# Redesigning a minibinder for a Bacillota metal-sensing transcriptional repressor

The binder covers a helical surface of its target, a metal-sensing transcriptional repressor from Bacillota. Leucines, valines and a tryptophan form a nonpolar patch there, bordered by acidic side chains and arginines. The 65-residue minibinder meets this surface mainly with its second and third helices. All structures and binding outcomes described here are computed, not measured.

Target sequence: MTTPGPASCKEILQRLRTLKGHVTGVEKMIEEGADCSALLVQVAALDAILGRIRDYLLEEQLESCLREAAHLPEEDRSRRVHEVVSTWSKLLNKK

Starting binder: SPRYDRLRRDFDAAVAELLASESERSREIGRLLVPVGAVVAEMGDDDRERILAVALRVAERWAAA

Here is the predicted structure of the unmutated complex.
């Protein structure tokens, strides 16, 4: 298992803080009576922020996998990378 | 999708650059990334664009190294 490196943790935390602030803003919009169209735009922005965090984690996982492949027997290297990427379908869209 | 097609062309180009590298490490990374394109192609339309963009950024990082 791979944990994000220090620079990646900083990047993820920054995006999470943006998400928290954005959620607070949406709460205030609801309290002030914003219509559904305005709220849908804001919900899409929240979804985009989460998507960027997910993408960053996927990058870190693939990067780590590529670096670690040199430590595997040659016959296992491509299979390991294929396995990591194949699980991503389950994370993103498998129902 | 025009976006997917563009991402795929860029990904294939980055992998080709890695495969042609003077560095054996870079050539090995290129070989490891080839099957990633095949896996991504089997995903749903929205997911495949997102994942291909991720794979492209990684490939470009290695190609620039």
């Amino acid at each position: 298992m791979t944990t994000p490196g220090p620079a990646s943790c900083k990047e993820i935390l920054q995006r999470l803080r943006t998400l928290k602030g954005h959620v607070t803003g949406v709460e205030k919009m609801i309290e002030e009576g914003a219509d559904c169209s305005a709220l849908l735009v804001q919900v899409a922005a929240l979804d985009a922020i989460l998507g960027r965090i997910r993408d960053y984690l996927l990058e870190e996982q693939l990067e780590s996998c590529l670096r670690e492949a040199a430590h595997l027997p040659e016959e296992d290297r491509s299979r390991r990378v294929h396995e990591v990427v194949s699980t991503w379908s389950k994370l993103l869209n498998k129902k | 999708s025009p976006r997917y097609d563009r991402l795929r062309r860029d990904f294939d180009a980055a992998v080709a650059e890695l495969l042609a590298s003077e560095s054996e490490r870079s050539r090995e990374i290129g070989r490891l990334l080839v099957p990633v394109g095949a896996v991504v192609a089997e995903m749903g339309d929205d997911d495949r664009e997102r994942i291909l963009a991720v794979a492209l950024r990684v490939a470009e990082r290695w190609a620039a190294a």

Each trial alters the parent sequence, meaning the best binder so far, and is compared with it. Residues belong to the binder unless identified as the target's.

## 1. Asp45Pro/Ile51Met

Asp45Pro/Ile51Met is predicted to boost binding. In helix 3, Met51 keeps isoleucine's contacts with target Trp88 and Leu92 and also reaches target Leu58, while Val36 gains target Leu62. Position 45 has no steady contact before or after. Methionine's longer, flexible chain plausibly fills the nonpolar patch better, although a contribution from proline cannot be excluded. Both changes enter the parent sequence.

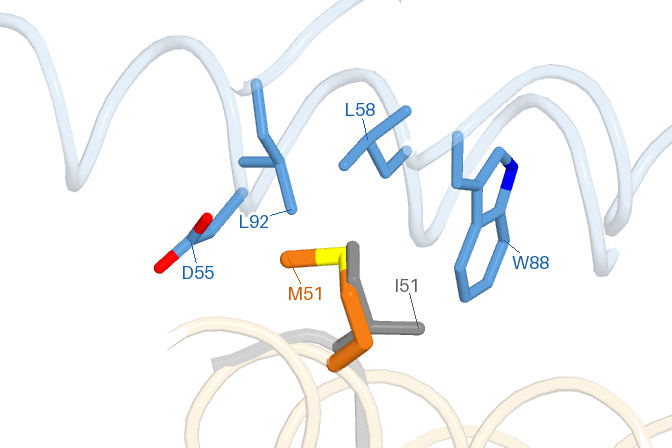
Ile51Met near target Leu58, Trp88 and Leu92, with the old side chain gray, the new one orange and target residues blue. Only one of the repeated predictions is pictured each time, with dashes for its possible hydrogen bonds; the text counts only contacts that most of the models share.

## 2. Arg50Tyr/Ala55Val/Arg61Ala

With Arg50Tyr/Ala55Val/Arg61Ala, all in helix 3, predicted affinity decreases. Tyr50 hydrogen-bonds to target Arg54 and Asp55 but cannot preserve arginine's salt bridge to the latter. Ala61 gives up salt bridges to target Glu59 and Glu60. Val55 adds packing against target Leu62 and Trp88, which apparently fails to offset the lost charge pairs. The parent sequence stays.

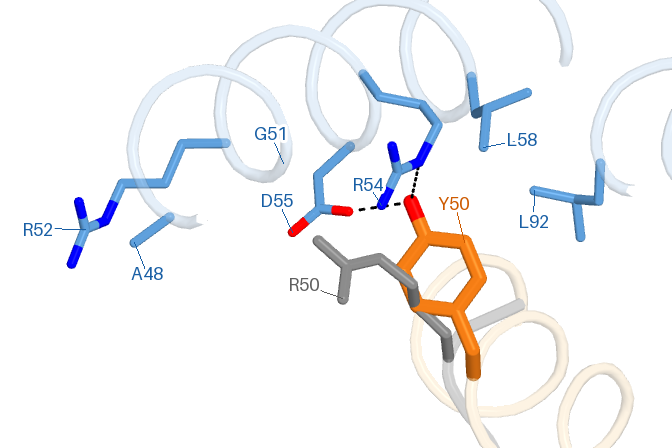
Arg50Tyr beside target Arg54, Asp55, Leu58 and Leu92.

## 3. Leu33Lys/Pro35Phe/Arg50Lys

Computed binding goes down sharply for Leu33Lys/Pro35Phe/Arg50Lys. The variant cannot be placed confidently on the target, so its contacts are unknown. In the parent sequence, Leu33 of helix 2 grazes target Leu62 and Leu66, and Pro35 grazes target Ser78 and His82. A charge beside those leucines, a bulky ring at 35 or altered pairing of residue 50 with target Asp55 could each be responsible.

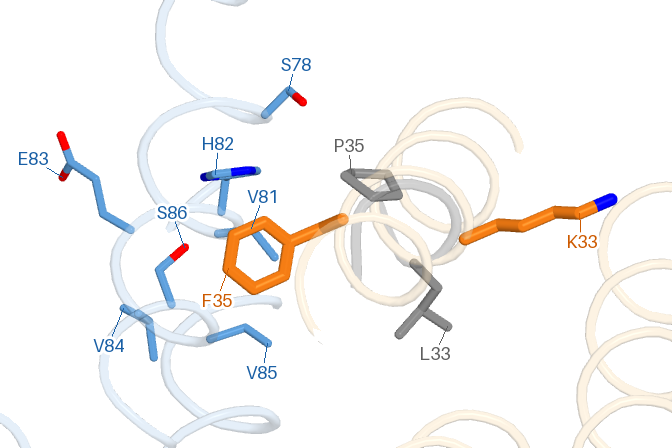
Pro35Phe and Leu33Lys laid onto the earlier design's pose, near target Ser78, Val81, His82 and Val85.

## 4. Asp46Glu/Asp47Ala

Asp46Glu/Asp47Ala leaves predicted binding essentially unchanged. Position 46 makes no steady contact in either form, and Ala47 only brushes target Leu92, against which aspartate packs. This early part of helix 3 seems to contribute little, and neither change is kept.

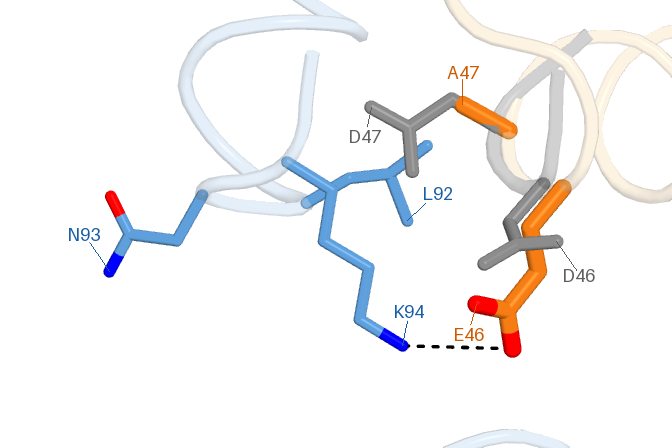
Asp47Ala and Asp46Glu near target Leu92, Asn93 and Lys94.

## 5. Arg25Lys/Leu33Ala

Arg25Lys/Leu33Ala ranks far lower than the parent sequence. Lys25 no longer sits near the like charge of target Arg67, which should be harmless. Ala33, however, loses leucine's light contacts, and neighboring Leu32 loses target Leu66 and Ser78. Leu33 may support the seating of helix 2 more than its own contacts suggest.

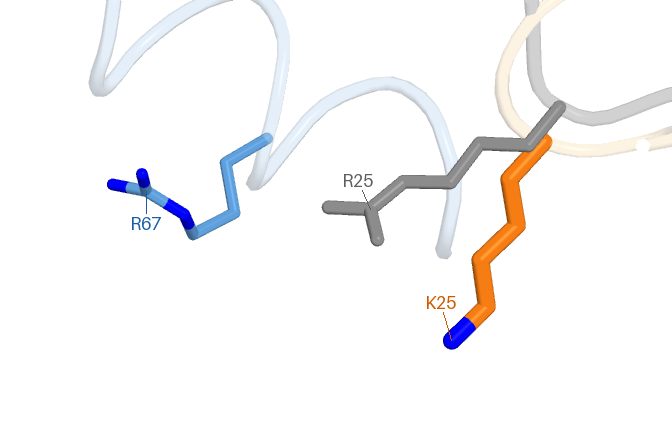
Arg25Lys and target Arg67.

## 6. Leu32Ile/Arg57Lys

Leu32Ile/Arg57Lys is predicted to diminish binding greatly. Lys57 preserves the packing and salt bridge with target Glu59. Ile32 retains target Leu66, Arg77 and Val81 but loses Ser78, and Val36 leaves target Leu62. Isoleucine branches closer to the backbone and may fit less well, though these modest differences hardly explain so large a drop.

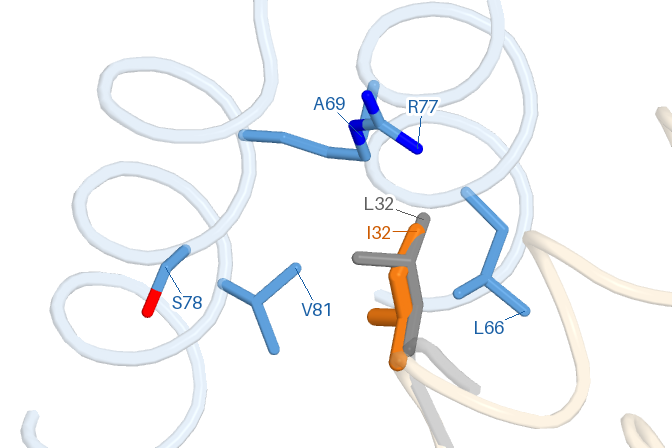
Leu32Ile among target Leu66, Arg77, Ser78 and Val81.

## 7. Leu32Ile/Val54Ile

For Leu32Ile/Val54Ile, predicted binding is strongly reduced. Ile32 now misses both target Arg77 and Ser78. In helix 3, Ile54 keeps target Asp55, Glu59 and Trp88 but loses Leu58, while Val36 exchanges target Leu62 and Val85 for Trp88. The rearrangement suggests that shape matters here as much as nonpolar character.

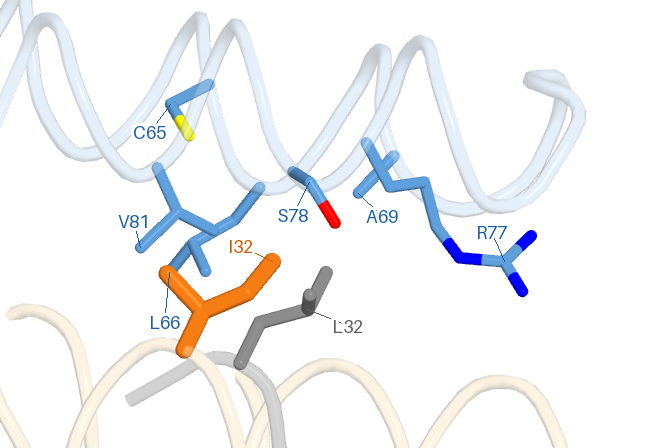
Leu32Ile with target Leu66, Arg77, Ser78 and Val81.

## 8. Glu28Ile/Val36Ile/Arg61Asp

Predicted affinity decreases steeply with Glu28Ile/Val36Ile/Arg61Asp. Ile28 replaces a salt bridge to target Arg77 with packing alone, and Asp61 forfeits those to target Glu59 and Glu60. The larger Ile36 trades target Val85 for Val84 and Trp88, and the binder shifts position. Lost charge pairing and crowding under helix 2 are both plausible causes.

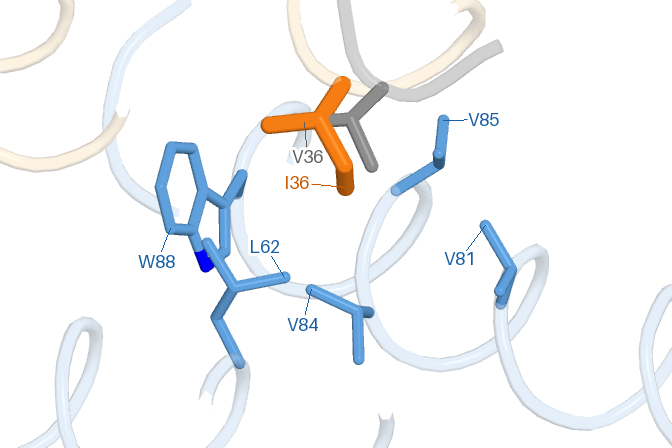
Val36Ile among target Leu62, Val84, Val85 and Trp88.

## 9. Leu32Ile/Pro35Arg

Leu32Ile/Pro35Arg ranks much lower. Ile32 again loses target Ser78. Arg35 only skims that serine, and both it and Val39 lose touch with target His82. Three steep declines now share Leu32Ile, implicating it even though it never appears alone.

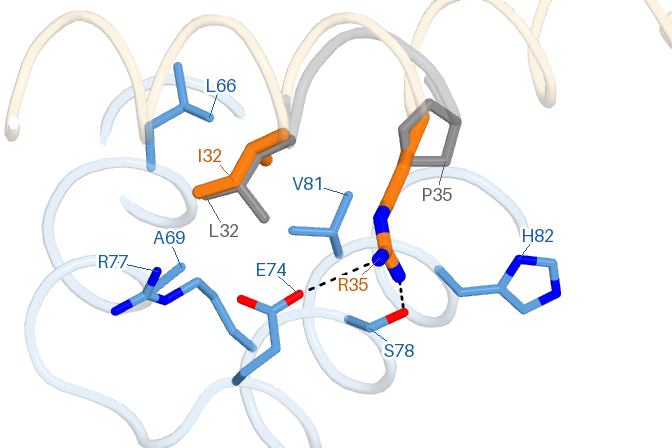
Leu32Ile and Pro35Arg near target Leu66, Arg77, Ser78 and His82.

## 10. Arg25Tyr/Val58Ser

Under Arg25Tyr/Val58Ser, computed binding goes down substantially. Tyr25 packs against target Ala70 and avoids the like charge of target Arg67. In helix 3, Ser58 keeps target Leu62 and hydrogen-bonds to target Glu63, but loses valine's packing on target Glu59. The salt bridge between Arg50 and target Asp55 also disappears. A hydroxyl may be a poor substitute for nonpolar surface here.

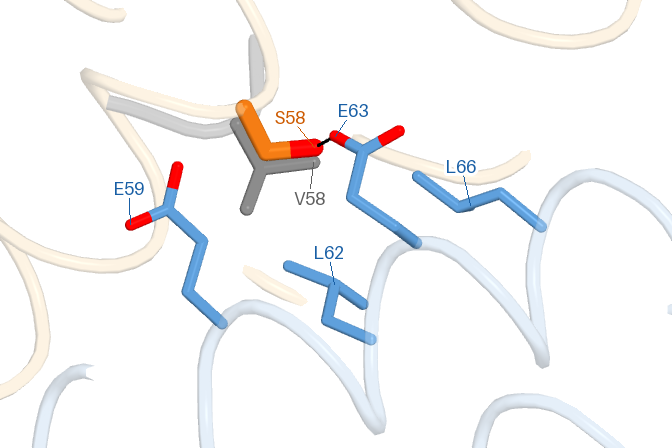
Val58Ser beside target Glu59, Leu62 and Glu63.

## 11. Arg25Trp/Asp47Val/Ala55Ile

Arg25Trp/Asp47Val/Ala55Ile ranks about level with the parent sequence, which is retained. Trp25 rests on target Ala70, Val47 keeps the contact with target Leu92, and Ile55 packs against target Leu62 and Trp88. The added contacts bring no net predicted gain. This tolerance at 25 points toward Leu33Ala and Val58Ser as the costly changes in trials 5 and 10.

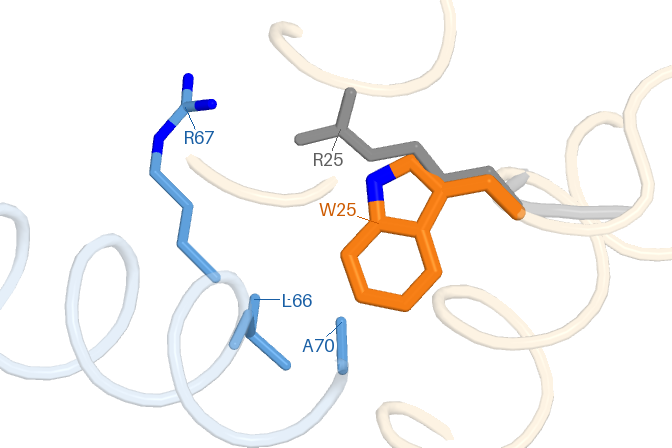
Arg25Trp near target Leu66, Arg67 and Ala70.

## 12. Val54Ile/Trp62Asp

Val54Ile/Trp62Asp is predicted to diminish binding severely. Ile54 keeps all of valine's partners this time. Trp62, late in helix 3, packs against target Glu63 and Arg67 and hydrogen-bonds to the glutamate, whereas Asp62 merely places a like charge beside it. Ile29 also loses target Leu66. Removing the ring is the likelier cause, although Ile54 has now accompanied two large declines.

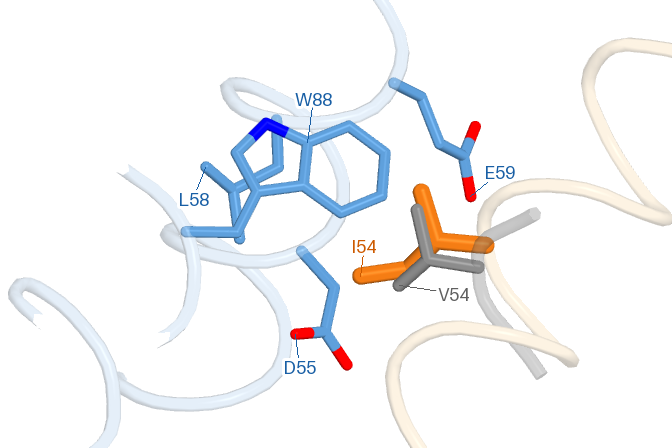
Val54Ile among target Asp55, Leu58, Glu59 and Trp88.

## 13. Arg31Glu/Val40Ile/Met51Val

Predicted binding is reduced by Arg31Glu/Val40Ile/Met51Val. In helix 2, position 31 remains without steady contact and position 40 still just grazes target Val85. The shorter Val51 keeps target Trp88 but loses Leu58 and Leu92, and Arg50 loses its salt bridge. As in trial 1, reach at position 51 appears to matter.

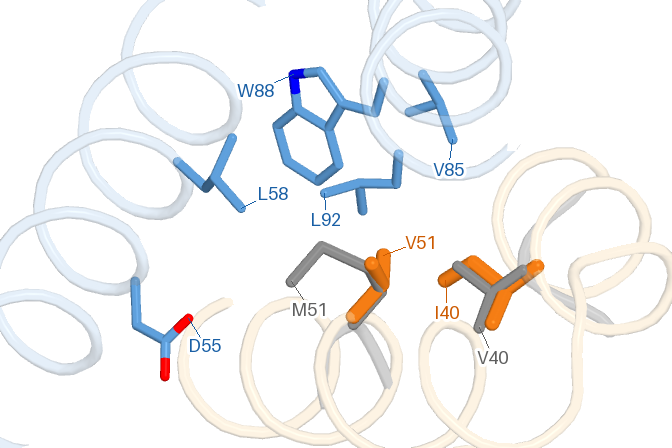
Met51Val and Val40Ile near target Leu58, Val85, Trp88 and Leu92.

## 14. Leu33Ala/Pro35Gln/Arg57Phe

Leu33Ala/Pro35Gln/Arg57Phe ranks far lower. No reliable binding arrangement emerges, so new contacts cannot explain the result. Phenylalanine cannot reproduce the salt bridge from Arg57 to target Glu59, and Leu33Ala is already suspect. The effect of Gln35 is unresolved.

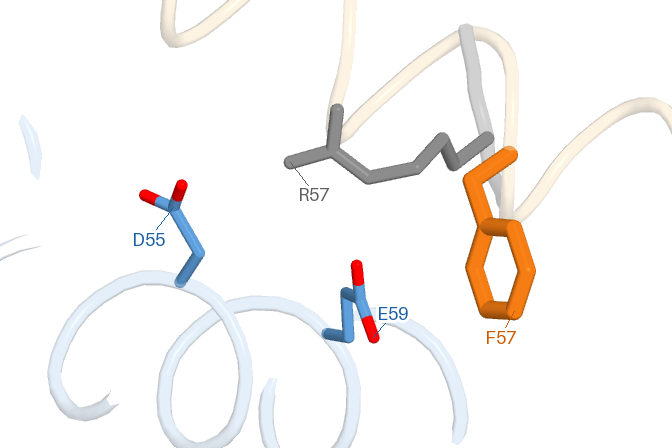
Arg57Phe with target Asp55 and Glu59.

## 15. Leu33Val/Ala55Arg

Leu33Val/Ala55Arg brings a large decrease in predicted affinity. Val33 only grazes target Leu66, and Leu32 loses target Val81. Arg55, like alanine, just brushes target Leu62, bringing a charge toward a nonpolar site. Every replacement of Leu33 has accompanied a steep decline, consistent with a need for leucine's length and nonpolarity.

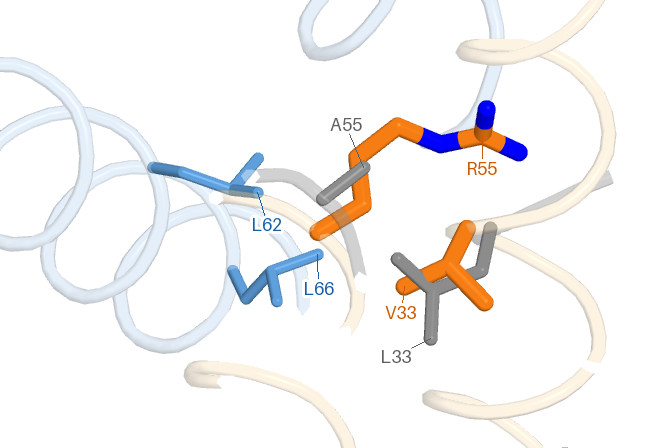
Leu33Val and Ala55Arg near target Leu62 and Leu66.

## 16. Pro35Thr/Val36Ala/Asp47Ala

With Pro35Thr/Val36Ala/Asp47Ala, computed binding goes up. Where proline makes only glancing contact, Thr35 hydrogen-bonds to target Ser78 and packs against target Val81 and His82. Ala36 gives up valine's packing on target Leu62 and Val85, while Val39 gains target Ser86 and Met43 gains target Ser89. Ala47 brushes target Leu92, as in the neutral trial 4. The smaller residue at 36 may let helix 2 settle around the new hydrogen bond, but neither change is isolated. All three are kept.

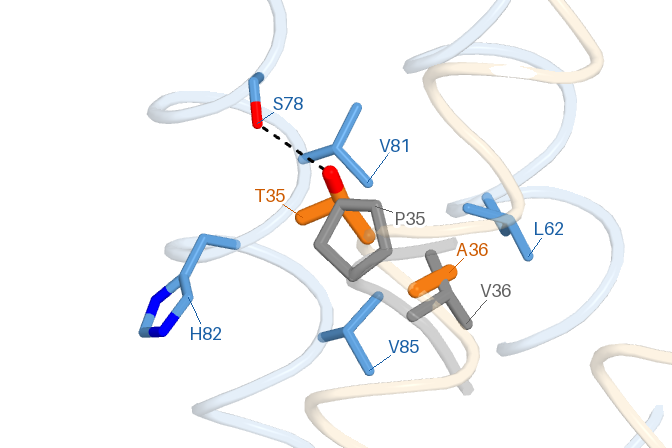
Pro35Thr and Val36Ala beside target Ser78, Val81, His82 and Val85.

## What the target wants from a binder

The best design carries Pro35Thr/Val36Ala/Asp45Pro/Asp47Ala/Ile51Met. It ranks far higher than the starting binder, and its interface is predicted with confidence.

Final binder: SPRYDRLRRDFDAAVAELLASESERSREIGRLLVTAGAVVAEMGPDARERMLAVALRVAERWAAA

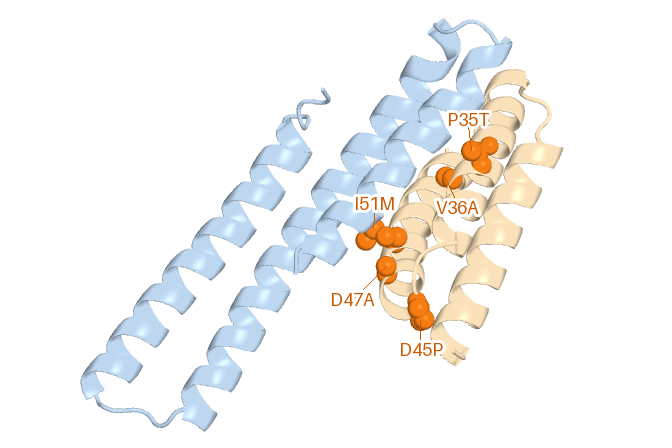
The whole final complex, with the target pale blue, the binder pale orange and side chains that differ from the start as orange spheres.

Along helix 2, the predictions favor Ile29, Leu32 and Leu33 against target Leu66, and Val39 against target His82 and Val85. They also favor a small hydrogen-bonding threonine at 35, facing target Ser78, together with alanine at 36. On helix 3, they favor the long nonpolar Met51 across target Leu58, Trp88 and Leu92, compact valines at 54 and 58, and Trp62 against target Glu63 and Arg67.

Complementary charges border this packing: Arg50 pairs with target Asp55, Arg57 and Arg61 with target Glu59 and nearby glutamates, and Glu28 with target Arg77. Positions 25, 46 and 47 appear more permissive.

Although the changes always come in combination, the predictions argue against isoleucine at 32, shorter or charged residues at 33, a short side chain at 51 and serine at 58. They also disfavor giving up the salt bridges or placing acids at 61 and 62, beside the target's glutamates.